Residue replacements in a minibinder against a DUF4269 protein

The target was a DUF4269 domain-containing protein from Flavobacteriales.

Target sequence: MENIDFTAIAYLEKGNALQQKTFRIISEYNILQKLEGYDPLVVGTIPINIDVENSDVDIILQTNNVEKLQDIILLHFQQFDDFSVTVNEKESERILVSNFTIDNLPFEIYASSIPTNNQNGYLHMLKEYEILQHLGEDFRKKIIHLKENGYKTEPAFCKLLNIEGNPYIELLDYEFD

Starting minibinder sequence: MEDLSLREAFDLMRENGTPKEEQFRFIISYFRARGVLNPTKEQLKEYFTEFEIDDYWEFYYKFYGNFP

Predicted structure:
């Protein structure tokens, strides 16, 4: 848990059950290899051990050419259950979102022009991991309990930390004394 | 077609079963047109329940949020 290299997936192999399943599926289907060239990072709740029963695997990508990426996504992932891919407008850029399911494990791919280590998904995960390491197991269990009762992750953190306002802005600004 | 107030248009969208993401885009567009990029929780409660506001913020930062 300490000093995890979130830019690789090796740490998932010896983690909780969903982390191990994530490792096996990503490895078996060569998912990261199929996304080579797009700087893929696995992010979200599974990497930081706050997953719940319906958690999905989040993969973020960087691209300046969503149409080319869409072709790659269709080529490699269209055969999987619940498959979708869309291109959306976000301010002055285009983003791609794709969803699919492998062996009952949902995946979501999100791509933008922003380098993956500067995307919100990665930054939130790192901040949340830092908080989890600082506050320990009892805090982690309380987060999971809130998520099981319908809270999204960032709102759950803000509720326990008594942070008011927009969780997606305010949580990133949280500092330990 | 008659002009509708923001409230009337939004209520019609909900009555017609418009997908939640489209409802979020409608309200986001309203606030952005007025220069409000981060509406308060009180402003959002006029249109959404508390759990829907959590979904609104997640949707906003996925598709509209500011990046460095």
């Amino acid at each position: 848990m300490e000093n995890i290299d979130f830019t690789a997936i090796a740490y998932l192999e010896k983690g909780n059950a969903l982390q191990q399943k994530t490792f096996r599926i990503i490895s078996e289907y060569n998912i990261l290899q199929k996304l080579e060239g797009y700087d893929p990072l696995v992010v979200g709740t599974i990497p930081i051990n706050i997953d719940v029963e319906n958690s999905d695997v989040d993969i973020i990508l960087q691209t300046n050419n969503v149409e080319k990426l869409q072709d790659i996504i269709l080529l490699h992932f269209q055969q999987f259950d619940d498959f979708s891919v869309t291109v959306n407008e976000k301010e002055s850029e285009r983003i791609l979102v794709s969803n699919f399911t492998i062996d009952n494990l949902p995946f979501e791919i999100y791509a933008s022009s922003i380098p993956t280590n500067n995307q919100n998904g990665y930054l939130h995960m790192l901040k949340e991991y830092e908080i989890l390491q600082h506050l320990g197991e009892d805090f982690r269990k309380k987060i999971i309990h809130l998520k099981e009762n319908g809270y999204k992750t960032e709102p759950a953190f803000c509720k326990l930390l008594n942070i008011e306002g927009n969780p997606y802005i305010e949580l990133l600004d949280y500092e330990f004394d | 077609m008659e002009d509708l107030s923001l409230r009337e248009a939004f209520d019609l969208m909900r009555e017609n079963g418009t997908p939640k993401e489209e409802q979020f885009r409608f309200i986001i567009s309203y606030f952005r047109a007025r220069g409000v990029l981060n509406p308060t929780k009180e402003q959002l409660k006029e249109y959404f329940t508390e759990f829907e506001i959590d979904d609104y913020w997640e949707f906003y930062y996925k598709f509209y949020g500011n990046f460095p």

All structures, and all judgments of whether binding rose, fell or held steady, were computed rather than measured.

(1) Y64A was made in the starting design, which served as the first template. Binder Y64, in helix 4, only grazed target K90 and E91. The predicted effect on binding, judged against the template, was a reduction, and the replacement was discarded. The variant could not be placed reliably on the target. Such light contacts hardly explained the loss, although the ring may also have supported the binder's own packing.

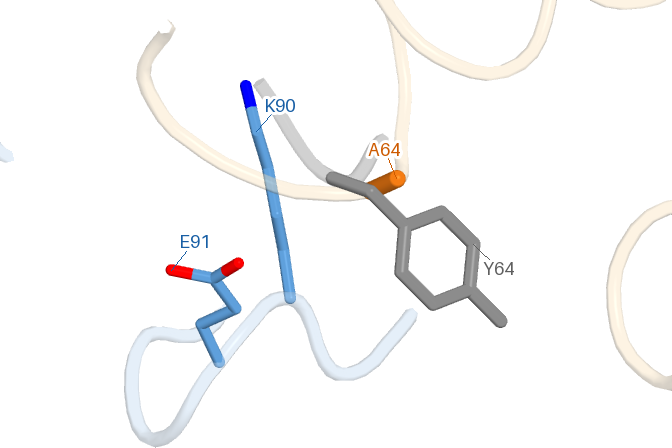
Y64A beside target K90 and E91, with the old side chain in gray, the new one in orange and target residues in blue. The close-ups each come from a single predicted structure, whose polar contacts are dashed; only those that persist from model to model count as bonds in the text.

(2) D3N/P68R altered loop residues at opposite ends of the binder, neither in lasting contact with the target. All told, the variant was predicted to bind about as well as the template, which was retained. N3 remained free of steady contacts, while R68 lay against target L172, with no evident net benefit to the pair.

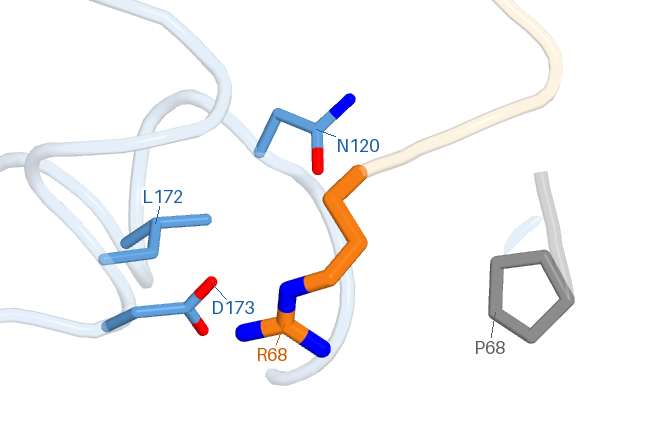
P68R with target N120, L172 and D173, the old binder superimposed on the new pose.

(3) P68L exchanged the same unengaged terminal proline for leucine. The predicted binding outlook was neutral, and the template stood. L68 found no regular partner. Elsewhere, binder N66 gained a hydrogen bond to target Y110 and binder F67 met target E93, while binder F51 and K62 lost their packing with target G150 and V97, respectively. These changes may have cancelled out.

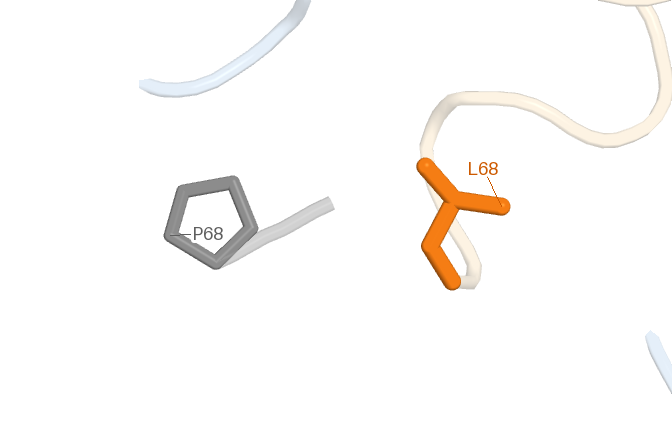
P68L, with no target residue near enough to be drawn.

(4) F63A removed a helix 4 ring that rested on the target's strand residues N88, I95 and V97. The binder bearing it was predicted to engage the target less tightly than the template did, and was set aside. No dependable bound arrangement emerged. Alanine was probably too small to cover this largely nonpolar patch.

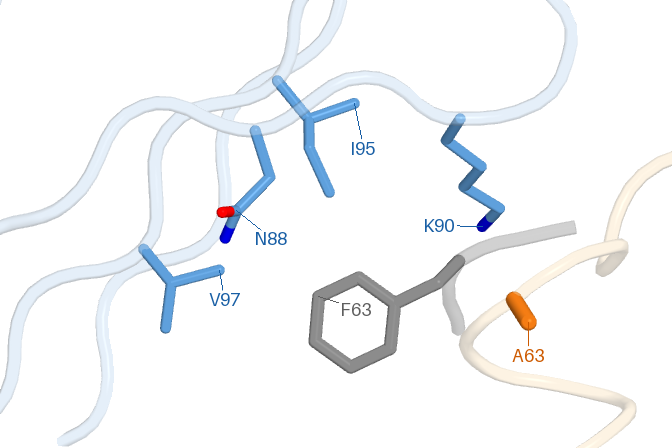
F63A with target N88, K90, I95 and V97.

(5) R25D/Y61S combined a charge reversal in helix 2 with a smaller side chain in helix 4. R25 had hydrogen-bonded to target N88; Y61 had made a backbone hydrogen bond with target K90 and contacted target N166, Y168 and I169. What the pair did was boost predicted binding, and the variant became the template. The binder shifted on the target, with D25 forming a salt bridge to target K90 and S61 touching target Y168. Binder Y64 settled against target K90 and E91, and binder N66 hydrogen-bonded to the backbone of target N120, although binder E58 lost its packing with target K152. A complementary charge and reduced bulk plausibly allowed a better fit, but their contributions were not separated.

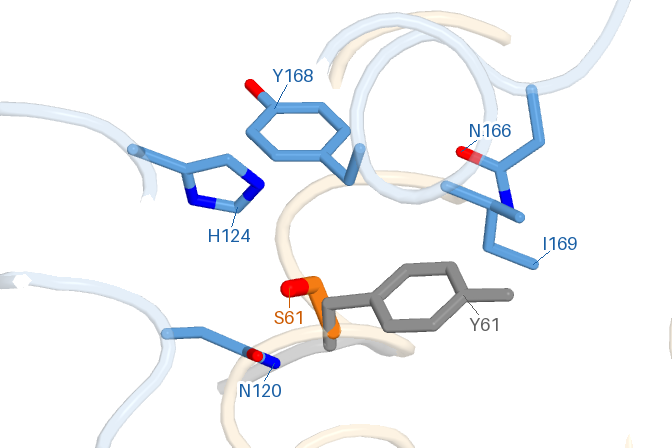
Y61S with target N120, H124, N166, Y168 and I169.

(6) D55E/S61V, both in helix 4, lengthened an acid that formed a salt bridge with target K152 and replaced the serine lying against target Y168. The computed effect on binding was a large reduction, so the template was unchanged. The variant had no well-defined position on the target. Branched, nonpolar valine may have fitted poorly where serine had sat, or the longer acid may have disturbed the charge pairing.

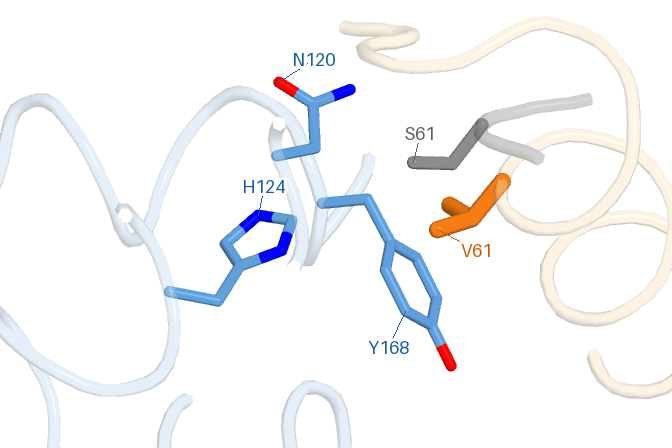
S61V with target N120, H124 and Y168, the variant superimposed on the template's pose.

(7) R32M/D54Y replaced a helix 2 arginine, salt-bridged to target E91, and a helix 4 aspartate that contacted target P155. Overall, the variant was predicted to bind more strongly, and it became the template. M32 lay along target E91, and Y54 reached both P155 and P167 of the target. Binder D25 and N38 also gained packing with target K90 and I169, respectively. Aromatic rings stack well on prolines, which offered a likely rationale for tyrosine, though this variant could not apportion the gain.

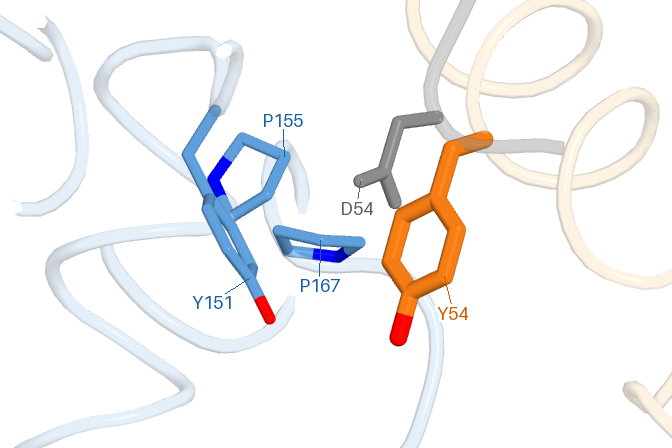
D54Y with target Y151, P155 and P167.

(8) Y54N/Y64F changed two helix 4 tyrosines, the first resting on target P155 and P167 and the second on target K90 and E91. The predicted binding outlook was strongly negative, and neither replacement was kept. The modelled complex was too uncertain for contacts to be assigned. Asparagine presumably covered the prolines poorly, but loss of the hydroxyl at position 64 could also have mattered.

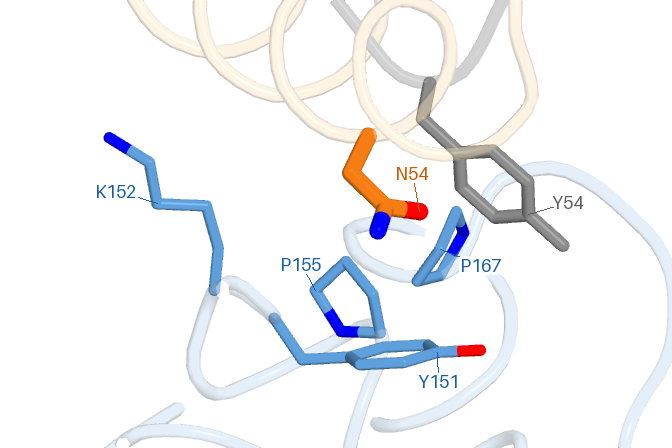
Y54N with target Y151, K152, P155 and P167.

(9) Y54D/W57Y restored the original aspartate in place of the ring on target P155 and P167, and shrank a helix 4 tryptophan that spanned target G165, N166, P167 and Y168. The binder bearing both was expected to engage the target far less tightly than the template did, and was dropped. It adopted no convincing binding mode. Because aspartate had been tolerated in earlier templates, the result suggested that tyrosine could not stand in for the broad indole, although W57Y was never tested alone.

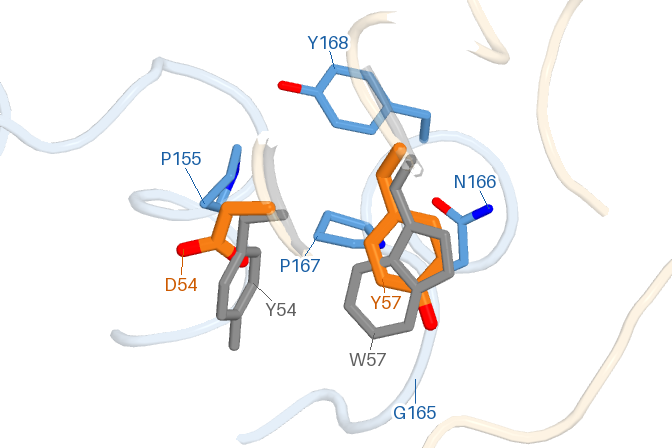
Y54D/W57Y with target P155 and G165 through Y168, the variant superimposed on the template's pose.

(10) M32Y put an aromatic ring in helix 2, where methionine lay against target E91. In essence, it left predicted binding as it was, and M32 was retained. Y32 contacted the same glutamate, suggesting that either sizeable uncharged side chain could supply this packing.

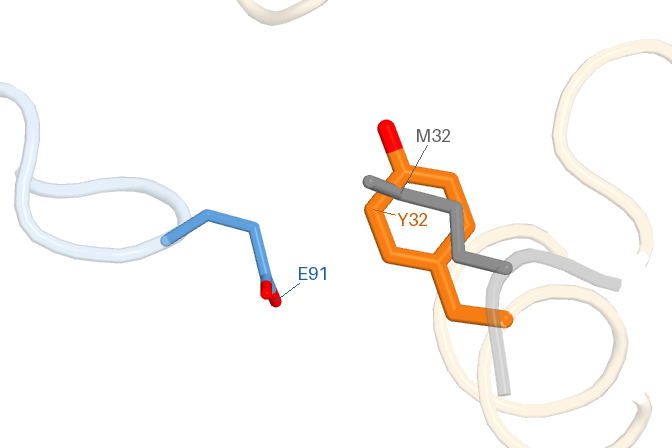
M32Y with target E91.

(11) P68R was now made alone, at a terminal proline that still had no persistent target contact. Its predicted effect on binding was an improvement, and it was carried into the template. R68 had no stable partner either, but binder N66 gained a hydrogen bond to target Y110. Freeing the tail from proline, or adding positive charge near an acidic target, may have helped. The explanation remained incomplete: in the starting design, P68L had produced the same bond without benefit and D3N/P68R had been neutral, so the gain may have depended on the intervening replacements.

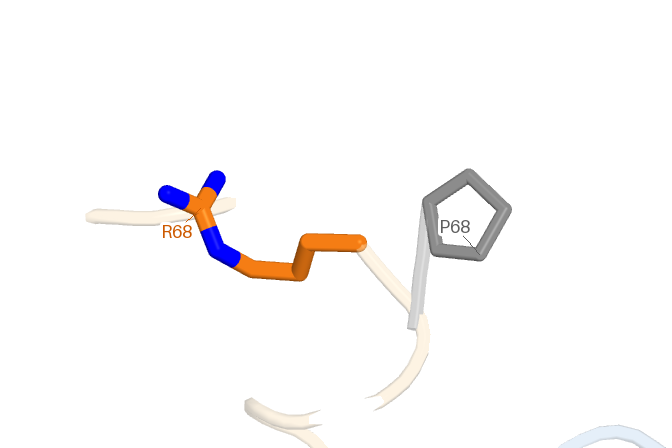
P68R, with no target residue within drawing range.

(12) M32R returned arginine to the helix 2 site where methionine contacted target E91. All told, the variant was predicted to bind more weakly, and methionine stayed. R32 only brushed E91 and did not recover its earlier salt bridge, while binder N66 traded packing with target Q119 for I114. Together with M32Y, this implied that steady packing served better here than an opposite charge, and that R32M may have contributed to the gain in variant 7.

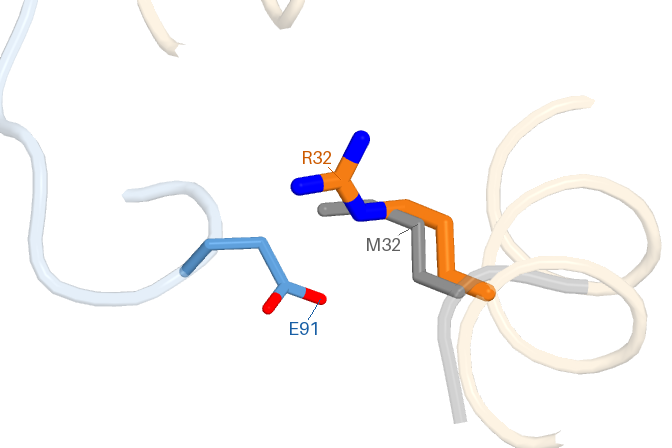
M32R with target E91.

(13) Y56F removed the hydroxyl from a helix 4 tyrosine that made no sustained contact with the target. The computed binding outlook was negative, and the template was kept. F56 likewise stayed off the target, yet binder N66 lost its hydrogen bonds to target Y110 and the N120 backbone, along with its packing against target Q119. The hydroxyl may therefore have helped, indirectly, to position the binder's C-terminal loop.

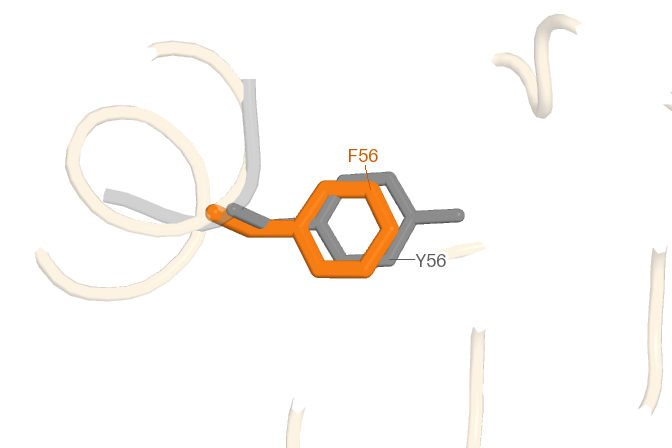
Y56F, with no target residue close enough to appear.

(14) E58D shortened a helix 4 acid that formed a salt bridge with target K152 and leaned on target Y168. The binder bearing it was predicted to engage the target less tightly than the template did, and was not adopted. D58 kept both partners; binder D55 gained a salt bridge to K152, and binder N66 a hydrogen bond to target N120. However, binder D25, N66 and F67 lost packing with target K90, Q119 and S112, respectively. Reaching the lysine with a shorter side chain may have pulled other parts of the interface out of place.

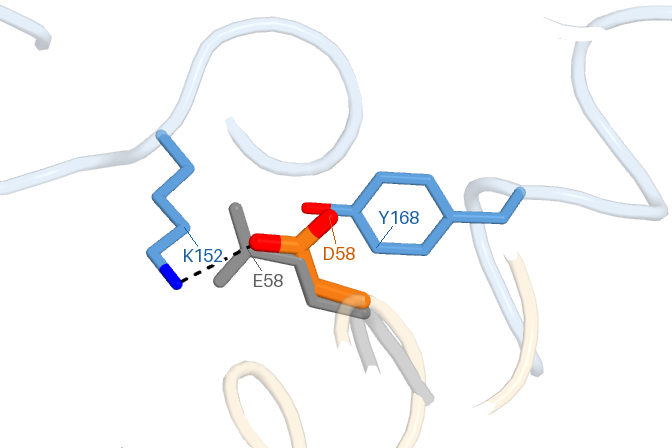
E58D with target K152 and Y168.

(15) K62Y replaced a helix 4 lysine that formed a salt bridge with target E108 and met target Y110 through packing and a backbone hydrogen bond. What it did was sharply reduce predicted binding, and lysine was retained. No trustworthy complex was obtained. Tyrosine could not pair with the glutamate's charge, and its rigid ring probably suited the site less than a slender, flexible chain.

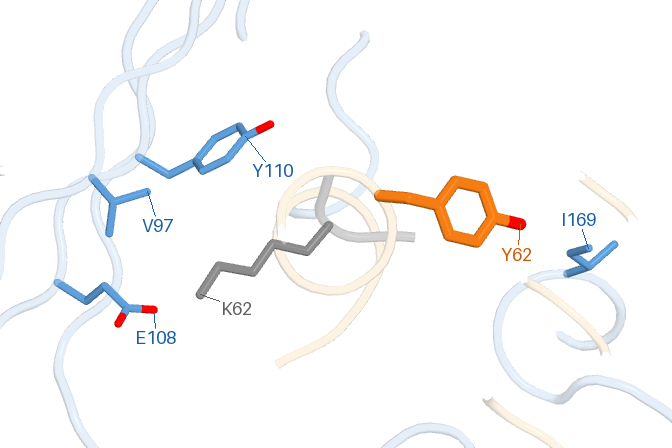
K62Y with target V97, E108, Y110 and I169.

(16) F67E introduced an acid into the C-terminal loop, where phenylalanine nestled among target E93, I95, S112 and I114. The modelled effect on binding was a reduction, leaving the template in place. E67 sat near the like-charged target E91. Binder D55 gained a salt bridge to target K152 and binder N66 touched target I114, but binder D25 and F63 lost packing with target K90, as did binder N38 with target I169. Lost nonpolar contact and charge repulsion probably both contributed.

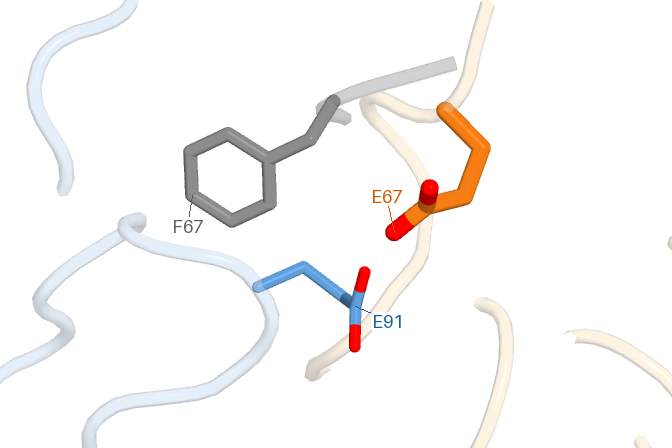
F67E with target E91, the old binder superimposed on the new pose.

(17) F59I replaced a helix 4 phenylalanine that made only glancing contact with target K90. On balance, the variant was predicted to bind more weakly, and it was discarded. I59 had no consistent target contact. So small a change in contacts explained little; the branched side chain may have supported the helix or the binder's core less well.

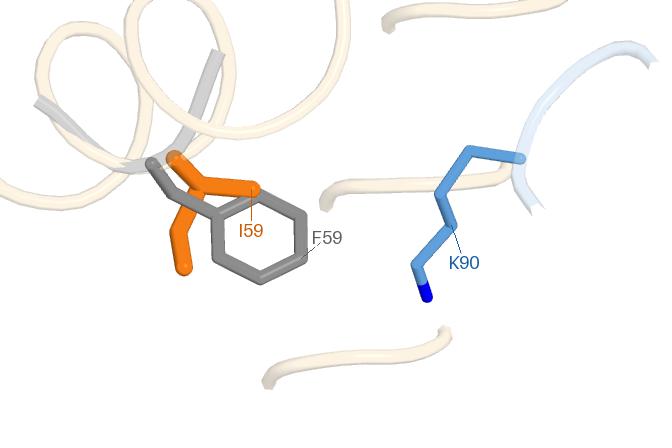
F59I with target K90.

(18) F51P placed proline early in helix 4. F51 had touched target G150 and Y151 in the starting design but had no steady partner in the template. The predicted binding outlook was positive, and the replacement was kept. P51 made no lasting target contact either, so contacts did not account for the gain. Proline is often tolerated near the start of a helix and may have usefully stiffened the backbone there.

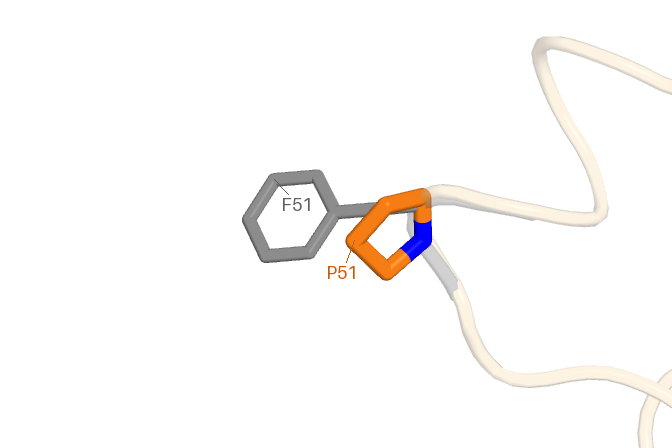
F51P, with no target residue near enough to be shown.

Variant 18 was the best design overall, carrying R25D/R32M/F51P/D54Y/Y61S/P68R. It was predicted to bind far better than the starting design, and its interface was modelled with confidence.

Final sequence: MEDLSLREAFDLMRENGTPKEEQFDFIISYFMARGVLNPTKEQLKEYFTEPEIYDYWEFYSKFYGNFR

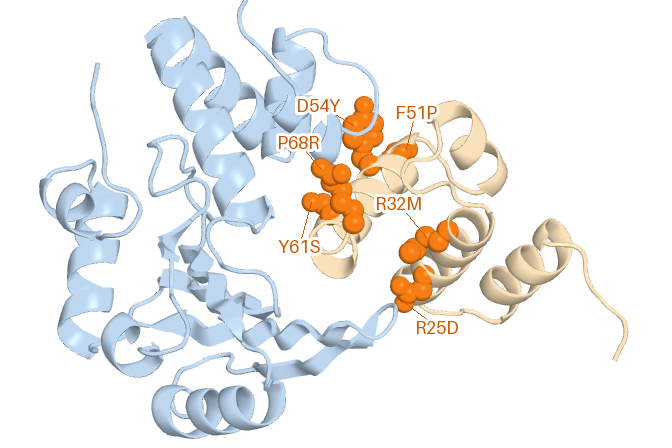
The whole final complex, with the target in pale blue, the binder in pale orange and side chains differing from the start as orange spheres.

Taken together, the predictions favored an interface carried by binder helix 4 and the loop after it, with aromatic side chains covering the target's nonpolar patches. Binder Y54 and W57 covered the region of target P155, P167 and Y168, while binder F63 and F67 covered that of target I95 and I114, and binder Y64 lay on target K90 and E91. Matched charges accompanied this packing: binder D25 with target K90, binder E58 with target K152, and binder K62 with target E108. Small polar residues completed the fit, with binder S61 and N66 hydrogen-bonding to target N120, and N66 also to target Y110. Binder position 32 was best served by a sizeable uncharged residue. The preferences at binder positions 25, 54 and 61 were less certain, since they rested on paired replacements.

The predictions disfavored stripping the binder's interface rings, shortening E58, putting tyrosine at 62, returning arginine to 32 or placing an acid at 67 near the target's glutamates. They also favored binder P51, Y56, F59 and R68, which touched the target little or not at all, so a lack of contacts did not mean that a position could be changed freely.